# Side-chain swaps in a minibinder against a MoaD/ThiS family protein

The starting design was a helical minibinder of 63 residues, modelled with its first two helices lying against a MoaD/ThiS family protein from unclassified candidate division NC10.

Target sequence: MARVRFLGLVRDWMRCSSLEADADSLREILRAMREKGGWRLEEKAFRNGDRPIPEMEFLVNGHNVRFLQGVDTALKPEDEVVVFLHRSWAEVPFM

Starting binder: SPHESHIRAMVNIIPPAERLIAKTSSSELRKKFQSYISDYSEYIAEEYKKNPEFRKMLDAILS

Predicted complex (target, then binder):
Amino acid sequence: MARVRFLGLVRDWMRCSSLEADADSLREILRAMREKGGWRLEEKAFRNGDRPIPEMEFLVNGHNVRFLQGVDTALKPEDEVVVFLHRSWAEVPFM
Amino acid sequence: SPHESHIRAMVNIIPPAERLIAKTSSSELRKKFQSYISDYSEYIAEEYKKNPEFRKMLDAILS
């Protein structure tokens, strides 16, 4: 099963640090995230039902999926997926 | 490079979070941002240890 790791705000939204999924593509990982996180996650992290917000980044074995096949990026059982927000805390009021 | 851009994104989160921790009176917010820093720092440390190219790029960013 592919192992999915959530960092920062994504971890808070998911209410777990990781997920194991029997998924053949990133699209199936996104489905597993929505199922696990529910409406709370979907409201913060997805648009138009199933599209992740553009600030959300996905790495497959350390490679950003923007330079692979995006949501159609194929996954193998030993693959590691990392999910985090691109958004910088530099925009926090204290800066 | 594409590989460098997500490294910079992860590293750039940490200093603003540390400044927020130093300024906030809320223990809840401090703990929350400390946990975010730990998430990113742990991942960065793991990649630094196991990935020579990541190590080279991070050293260049921090120099």
């Amino acid at each position: 099963m592919a192992r999915v790791r959530f960092l920062g705000l994504v971890r808070d939204w998911m209410r777990c640090s990781s997920l194991e999924a029997d998924a053949d593509s990133l699209r199936e990982i996104l489905r597993a995230m929505r199922e696990k996180g529910g409406w709370r996650l979907e409201e913060k992290a997805f648009r138009n039902g199933d599209r992740p917000i553009p600030e959300m980044e996905f790495l497959v074995n350390g490679h950003n999926v923007r330079f692979l096949q995006g949501v159609d990026t194929a996954l193998k059982p030993e693959d590691e997926v990392v999910v985090f927000l691109h958004r910088s805390w530099a925009e926090v009021p204290f800066m | 490079s594409p590989h460098e851009s997500h490294i910079r994104a992860m590293v750039n989160i940490i200093p603003p979070a540390e400044r927020l921790i130093a300024k906030t009176s809320s223990s809840e917010l401090r703990k929350k941002f400390q946990s975010y820093i730990s998430d990113y720092s742990e991942y960065i440390a793991e990649e630094y240890k196991k990935n020579p190219e990541f190590r080279k790029m991070l050293d260049a960013i921090l120099s």

Helix 2 supplied most of the interface. Its Y36, Y40 and Y43 covered a largely nonpolar surface that included target L7, L59, F84 and W89. Its S35 and D39 engaged target R11, while E46 and K50 formed salt bridges with target R5 and E80. From helix 1, H6, M10 and I13 rested on target L59, F84 and W89, respectively.

All structures and outcomes described here were computed, and none was measured in an experiment. Residues belong to the binder unless marked as the target's.

## P16V + Y40L

The first mutant replaced P16 in helix 1, which grazed target W89, and Y40, which lay against target L7 and F84. Predicted binding under P16V + Y40L was severely impaired, and no reliable pose emerged. Leucine may have covered the patch less well than an aromatic ring, but the two swaps could not be judged separately.

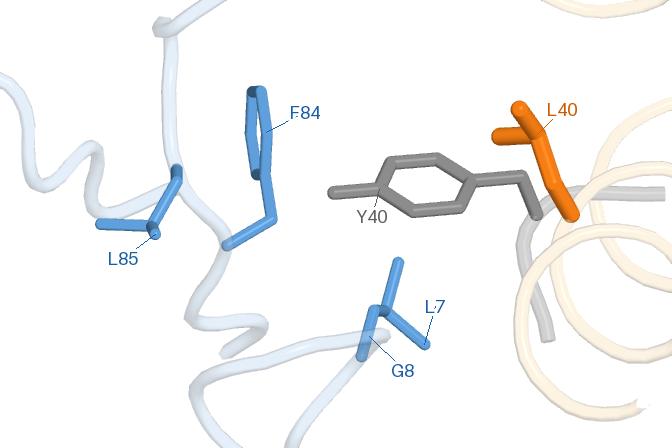
Y40L laid onto the starting pose near target L7 and F84, with the old side chain gray, the new one orange and target residues blue. In every panel, a dashed line is a polar contact in that particular model; a bond that most other predictions lack is treated as absent in the text.

## P16M + Y36W

Here P16 became methionine and Y36 became tryptophan. Y36 had nestled among target G8, L9, D12 and W89, hydrogen bonding to the aspartate. The calculations indicated that the pair strongly disfavored complex formation. The binder could not be placed with confidence, perhaps because tryptophan is bulkier and lacks the hydroxyl, although M16 may have contributed.

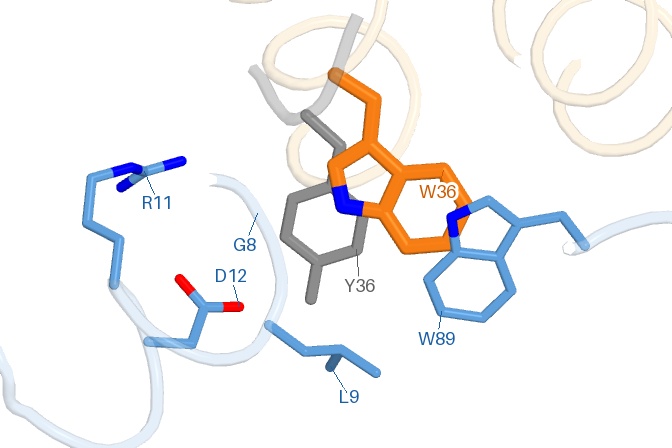
Y36W laid onto the starting pose among target G8, L9, D12 and W89.

## K23Y + Y40I

K23 in helix 1 had no lasting target contact, whereas Y40 covered target L7 and F84. They were changed to tyrosine and isoleucine, and the predicted outcome for binding was a steep decline. No dependable pose was found. Suspicion again fell on the missing ring at position 40, though this mutant did not isolate it.

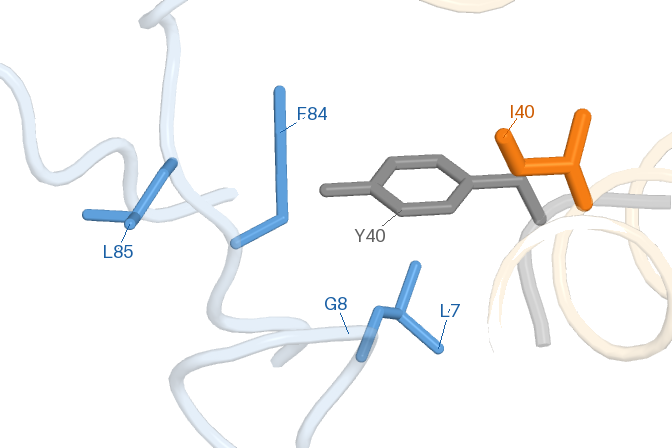
Y40I superimposed on the starting pose beside target L7 and F84.

## Y36D

A single swap put aspartate in place of the tyrosine that bonded to target D12 and touched target G8, L9 and W89. Its computed consequence for complex formation was a large loss, with no trustworthy pose. Aspartate probably gave up the ring's packing while bringing a negative charge close to target D12.

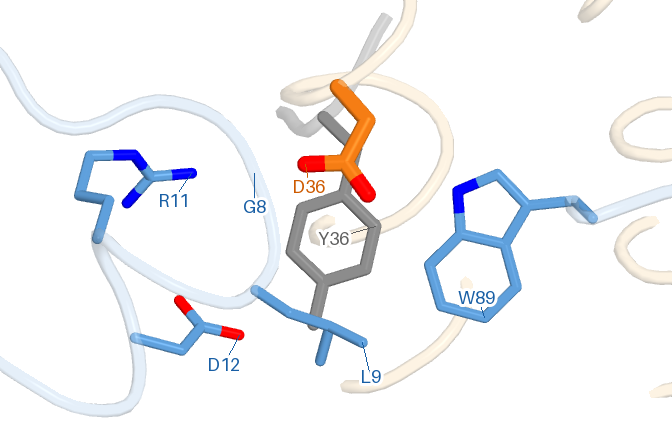
Y36D laid onto the starting pose near target G8, L9, D12 and W89.

## Y40F

This swap removed only the hydroxyl from the ring resting on target L7 and F84. Modelled binding under Y40F was greatly weakened, and the pose became uncertain. The hydroxyl therefore seemed to matter, although the starting contacts showed no hydrogen bond to the target that would explain why.

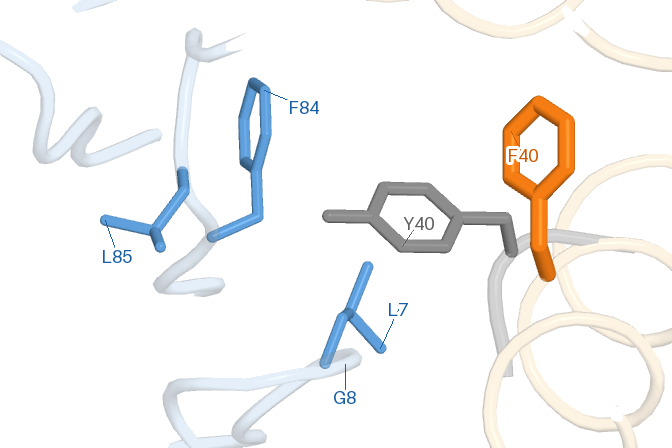
Y40F superimposed on the starting pose near target L7, G8 and F84.

## R19Q + K32T

Two positive side chains became neutral: R19 in helix 1, which had no persistent target contact, and K32 in helix 2, which brushed target D12. The calculations indicated that complex formation was strongly disfavored. No convincing pose remained. Weaker attraction to target D12 was one possible cause, but such slight contact explained little.

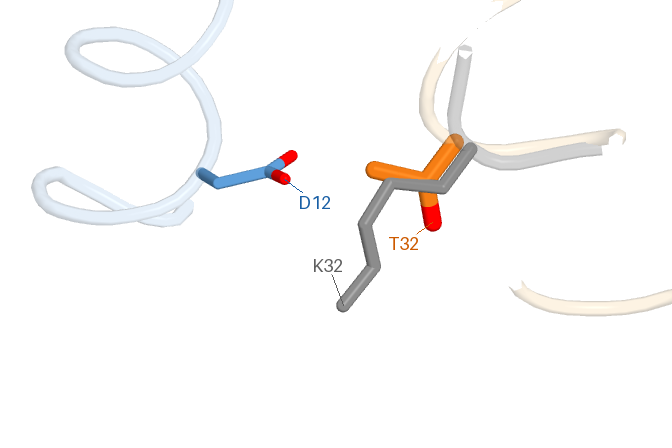
K32T laid onto the starting pose next to target D12.

## P15R + P16G

With the starting design still the best so far, adjacent prolines in helix 1 became arginine and glycine. P15 had made no regular target contact, and P16 only grazed target W89. The predicted outcome for binding was a large improvement, and both swaps were carried forward.

R15 and G16 touched the target no more than the prolines had. The gains lay earlier in the helix, where H6 and I13 now met target F84 and A9 met target H86. Proline lacks a backbone NH and distorts helices, so replacing the pair may have let helix 1 settle more closely. Neither swap could be credited alone.

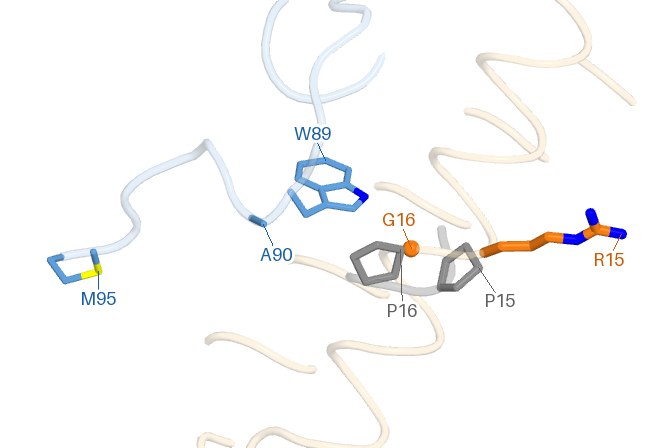
P15R + P16G with target W89, A90 and M95.

## G16L + Y40F

In the new best design so far, G16 skimmed target W89, and Y40 still covered target L7 and F84. The computed consequence of G16L + Y40F for complex formation was a loss, and neither swap was kept.

L16 packed against target W89 and F40 added target G8, but the backbone of I13 lost a hydrogen bond to target W89. The extra packing apparently did not repay the loss of that bond or of the tyrosine hydroxyl.

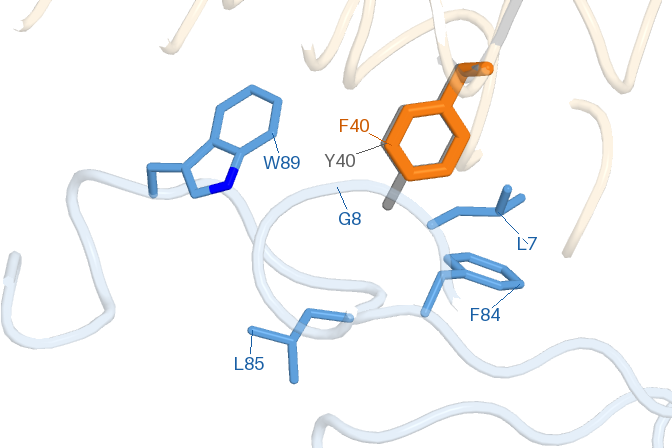
Y40F with target L7, G8, F84 and W89.

## F54W

F54 in helix 3, which had no sustained contact with the target, became tryptophan. Predicted binding under F54W was improved, and this mutant became the best design so far.

Unlike phenylalanine, tryptophan has a ring NH to donate, and W54 formed a hydrogen bond to the backbone of target G62. H3 exchanged its hydrogen bond to target H63 for one to that same glycine backbone, and H6 gained packing against target N64. The new donor probably helped anchor the binder on this target loop.

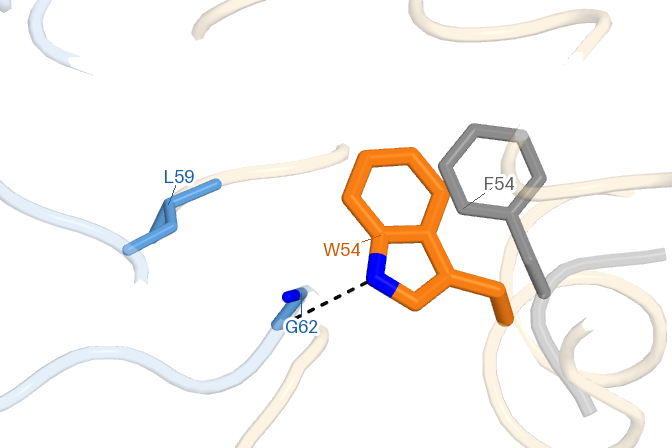
F54W beside target L59 and G62.

## L20V + Y40F

L20 in helix 1, at the fringe of target W89, was shortened to valine, and Y40, over target L7 and F84, became phenylalanine. The calculations indicated that the pair strongly disfavored complex formation relative to the best design so far.

V20 still grazed target W89 and F40 added target G8. However, H6 left target N64, Y43 left target L59, and W54 lost its bond to target G62. These scattered losses suggested that the whole binder had shifted.

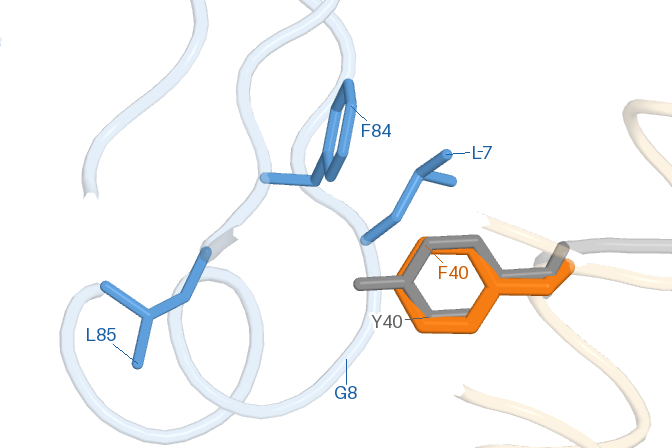
Y40F, from L20V + Y40F, near target L7, G8 and F84.

## P2E

P2, in the N-terminal loop, leaned on target F67 and was changed to glutamate. The expected outcome for binding was a sharp decline.

E2 kept that contact, packed against target H63, and hydrogen bonded to both that histidine and the backbone of target N64. Meanwhile Y40 gained target G8, but H6 lost target N64 and F84, and Y43 lost target L59. New bonds at the edge may have drawn the binder away from more valuable central packing.

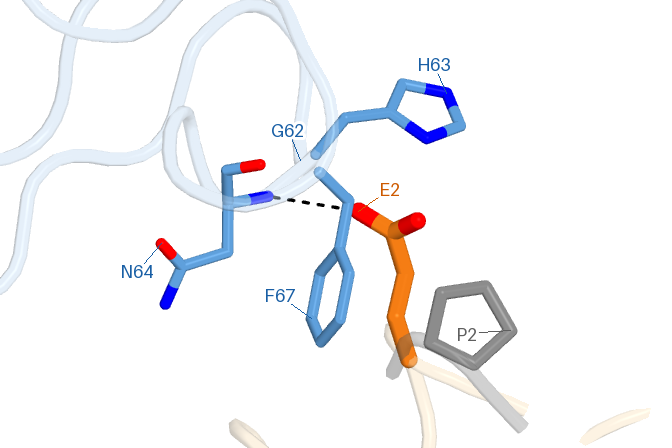
P2E with target H63, N64 and F67.

## S35Q

S35 in helix 2, which hydrogen bonded to target R11, was lengthened to glutamine. The modelled consequence for complex formation was a large loss.

Q35 only brushed target R11 and D12. Although H3 and Y40 gained packing against target G62 and G8, respectively, the W54 hydrogen bond disappeared. Glutamine was probably too long to reproduce the serine's bonding geometry.

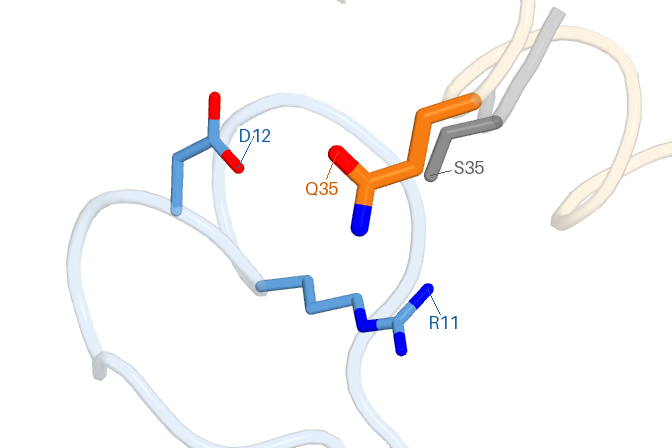
S35Q beside target R11 and D12.

## A17S

A17 in helix 1 lightly touched target W89, and serine added a hydroxyl there. Predicted binding under A17S was essentially preserved, and the swap was not adopted. S17 formed a hydrogen bond to target W89, but its value may have been offset by the cost of taking a hydroxyl out of water.

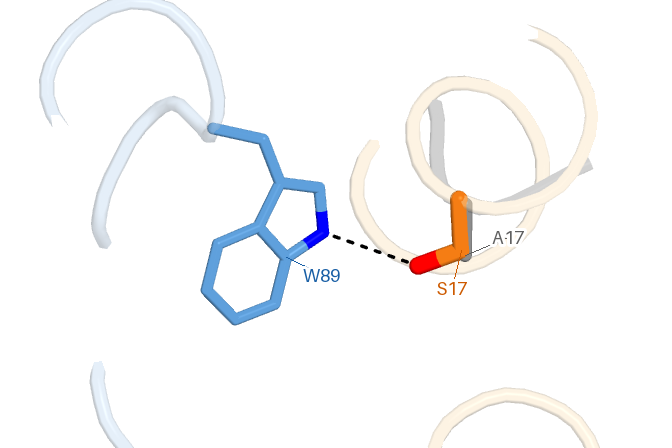
A17S next to target W89.

## P2E + Y40F

This mutant combined swaps of the proline on target F67 and the tyrosine on target L7 and F84. According to the calculations, it strongly disfavored complex formation.

E2 bonded to target H63 and F40 reached target G8, while H6 lost target N64 and W54 lost its bond to target G62. Each swap had already fared poorly alone, so both may have contributed.

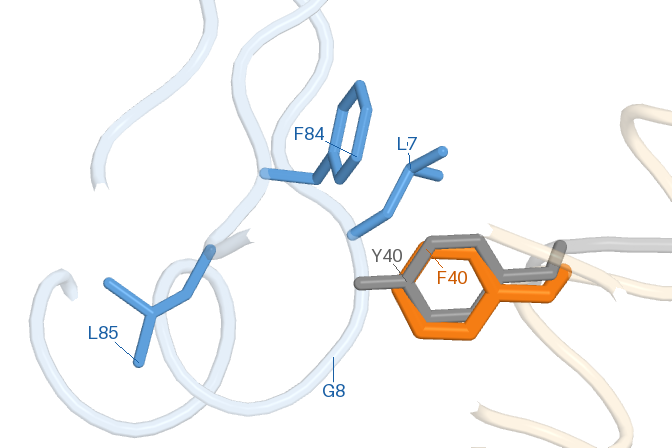
Y40F, from P2E + Y40F, near target L7, G8 and F84.

## L20V + S27E

L20, in marginal contact with target W89, became valine, and S27 in helix 2, with no stable target partner, became glutamate. The predicted outcome for binding was a decline.

V20 now lay against target F94, but F33 lost its own contact with that ring, and E27 found no partner. Valine may have been a poor substitute for aromatic packing, though an effect of the added charge could not be excluded.

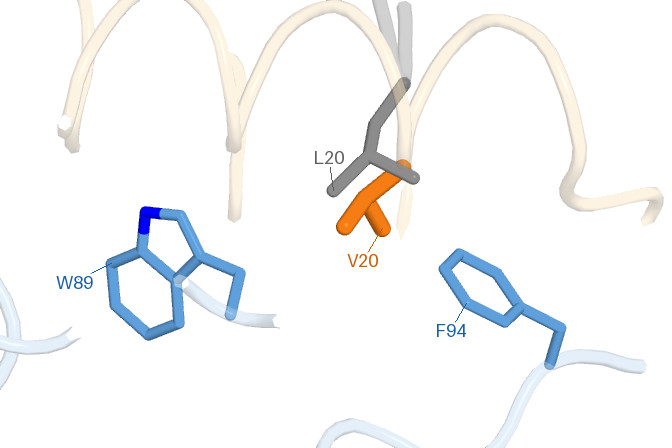
L20V with target W89 and F94.

## E42F

E42 in helix 2, which just reached target R5, became phenylalanine. The computed consequence for complex formation was a large loss.

F42 touched that arginine just as lightly. H3 regained its bond to target H63, but Y43 lost target R5, H6 lost target N64, and W54 lost target G62. Removing a negative charge near the arginine may have unsettled the pose, although the local contact did not account for the distant changes.

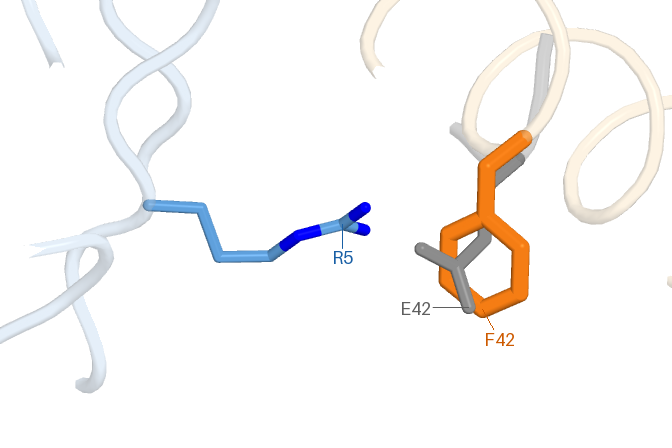
E42F beside target R5.

## P15R + P16G + F54W

The best design overall carried these three swaps. It was predicted to bind far better than the starting design, and its interface was modelled with confidence.

Final binder: SPHESHIRAMVNIIRGAERLIAKTSSSELRKKFQSYISDYSEYIAEEYKKNPEWRKMLDAILS

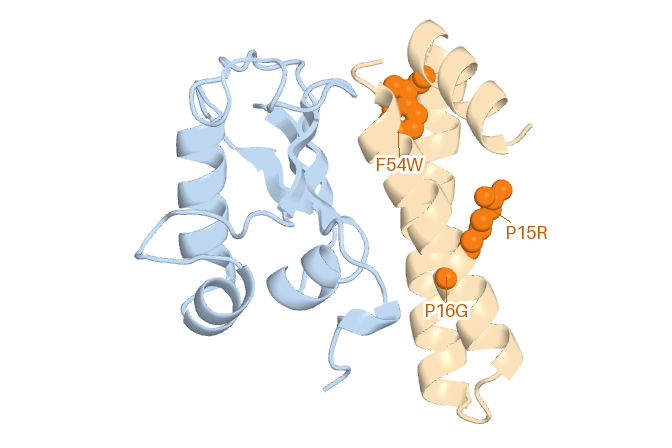
The whole final complex, with the target pale blue, the binder pale orange and the side chains changed by P15R + P16G + F54W as orange spheres.

## What the target wanted from a binder

The predictions favored an aromatic face on helix 2: Y36 bonded to target D12, Y40 over target L7 and F84, and Y43, which was never swapped, across target R5, L7, L59 and V82. Complementary polar residues bordered it, with a short S35 and an acidic D39 at target R11, K32 at target D12, E46 at target R5 and K50 at target E80.

They also favored R15 and G16 over the proline pair in helix 1, with H6, M10 and I13 gathered on target F84, and I13 and F33 on target W89. At position 54, they preferred a ring able to donate a hydrogen bond to the backbone of target G62.

The predictions argued against replacing Y36 or Y40, even Y40 with phenylalanine, and against glutamate at position 2, glutamine at 35 or phenylalanine at 42. New local contacts did not pay when H6, Y43 or W54 lost their hold, so a swap was best judged across the whole interface.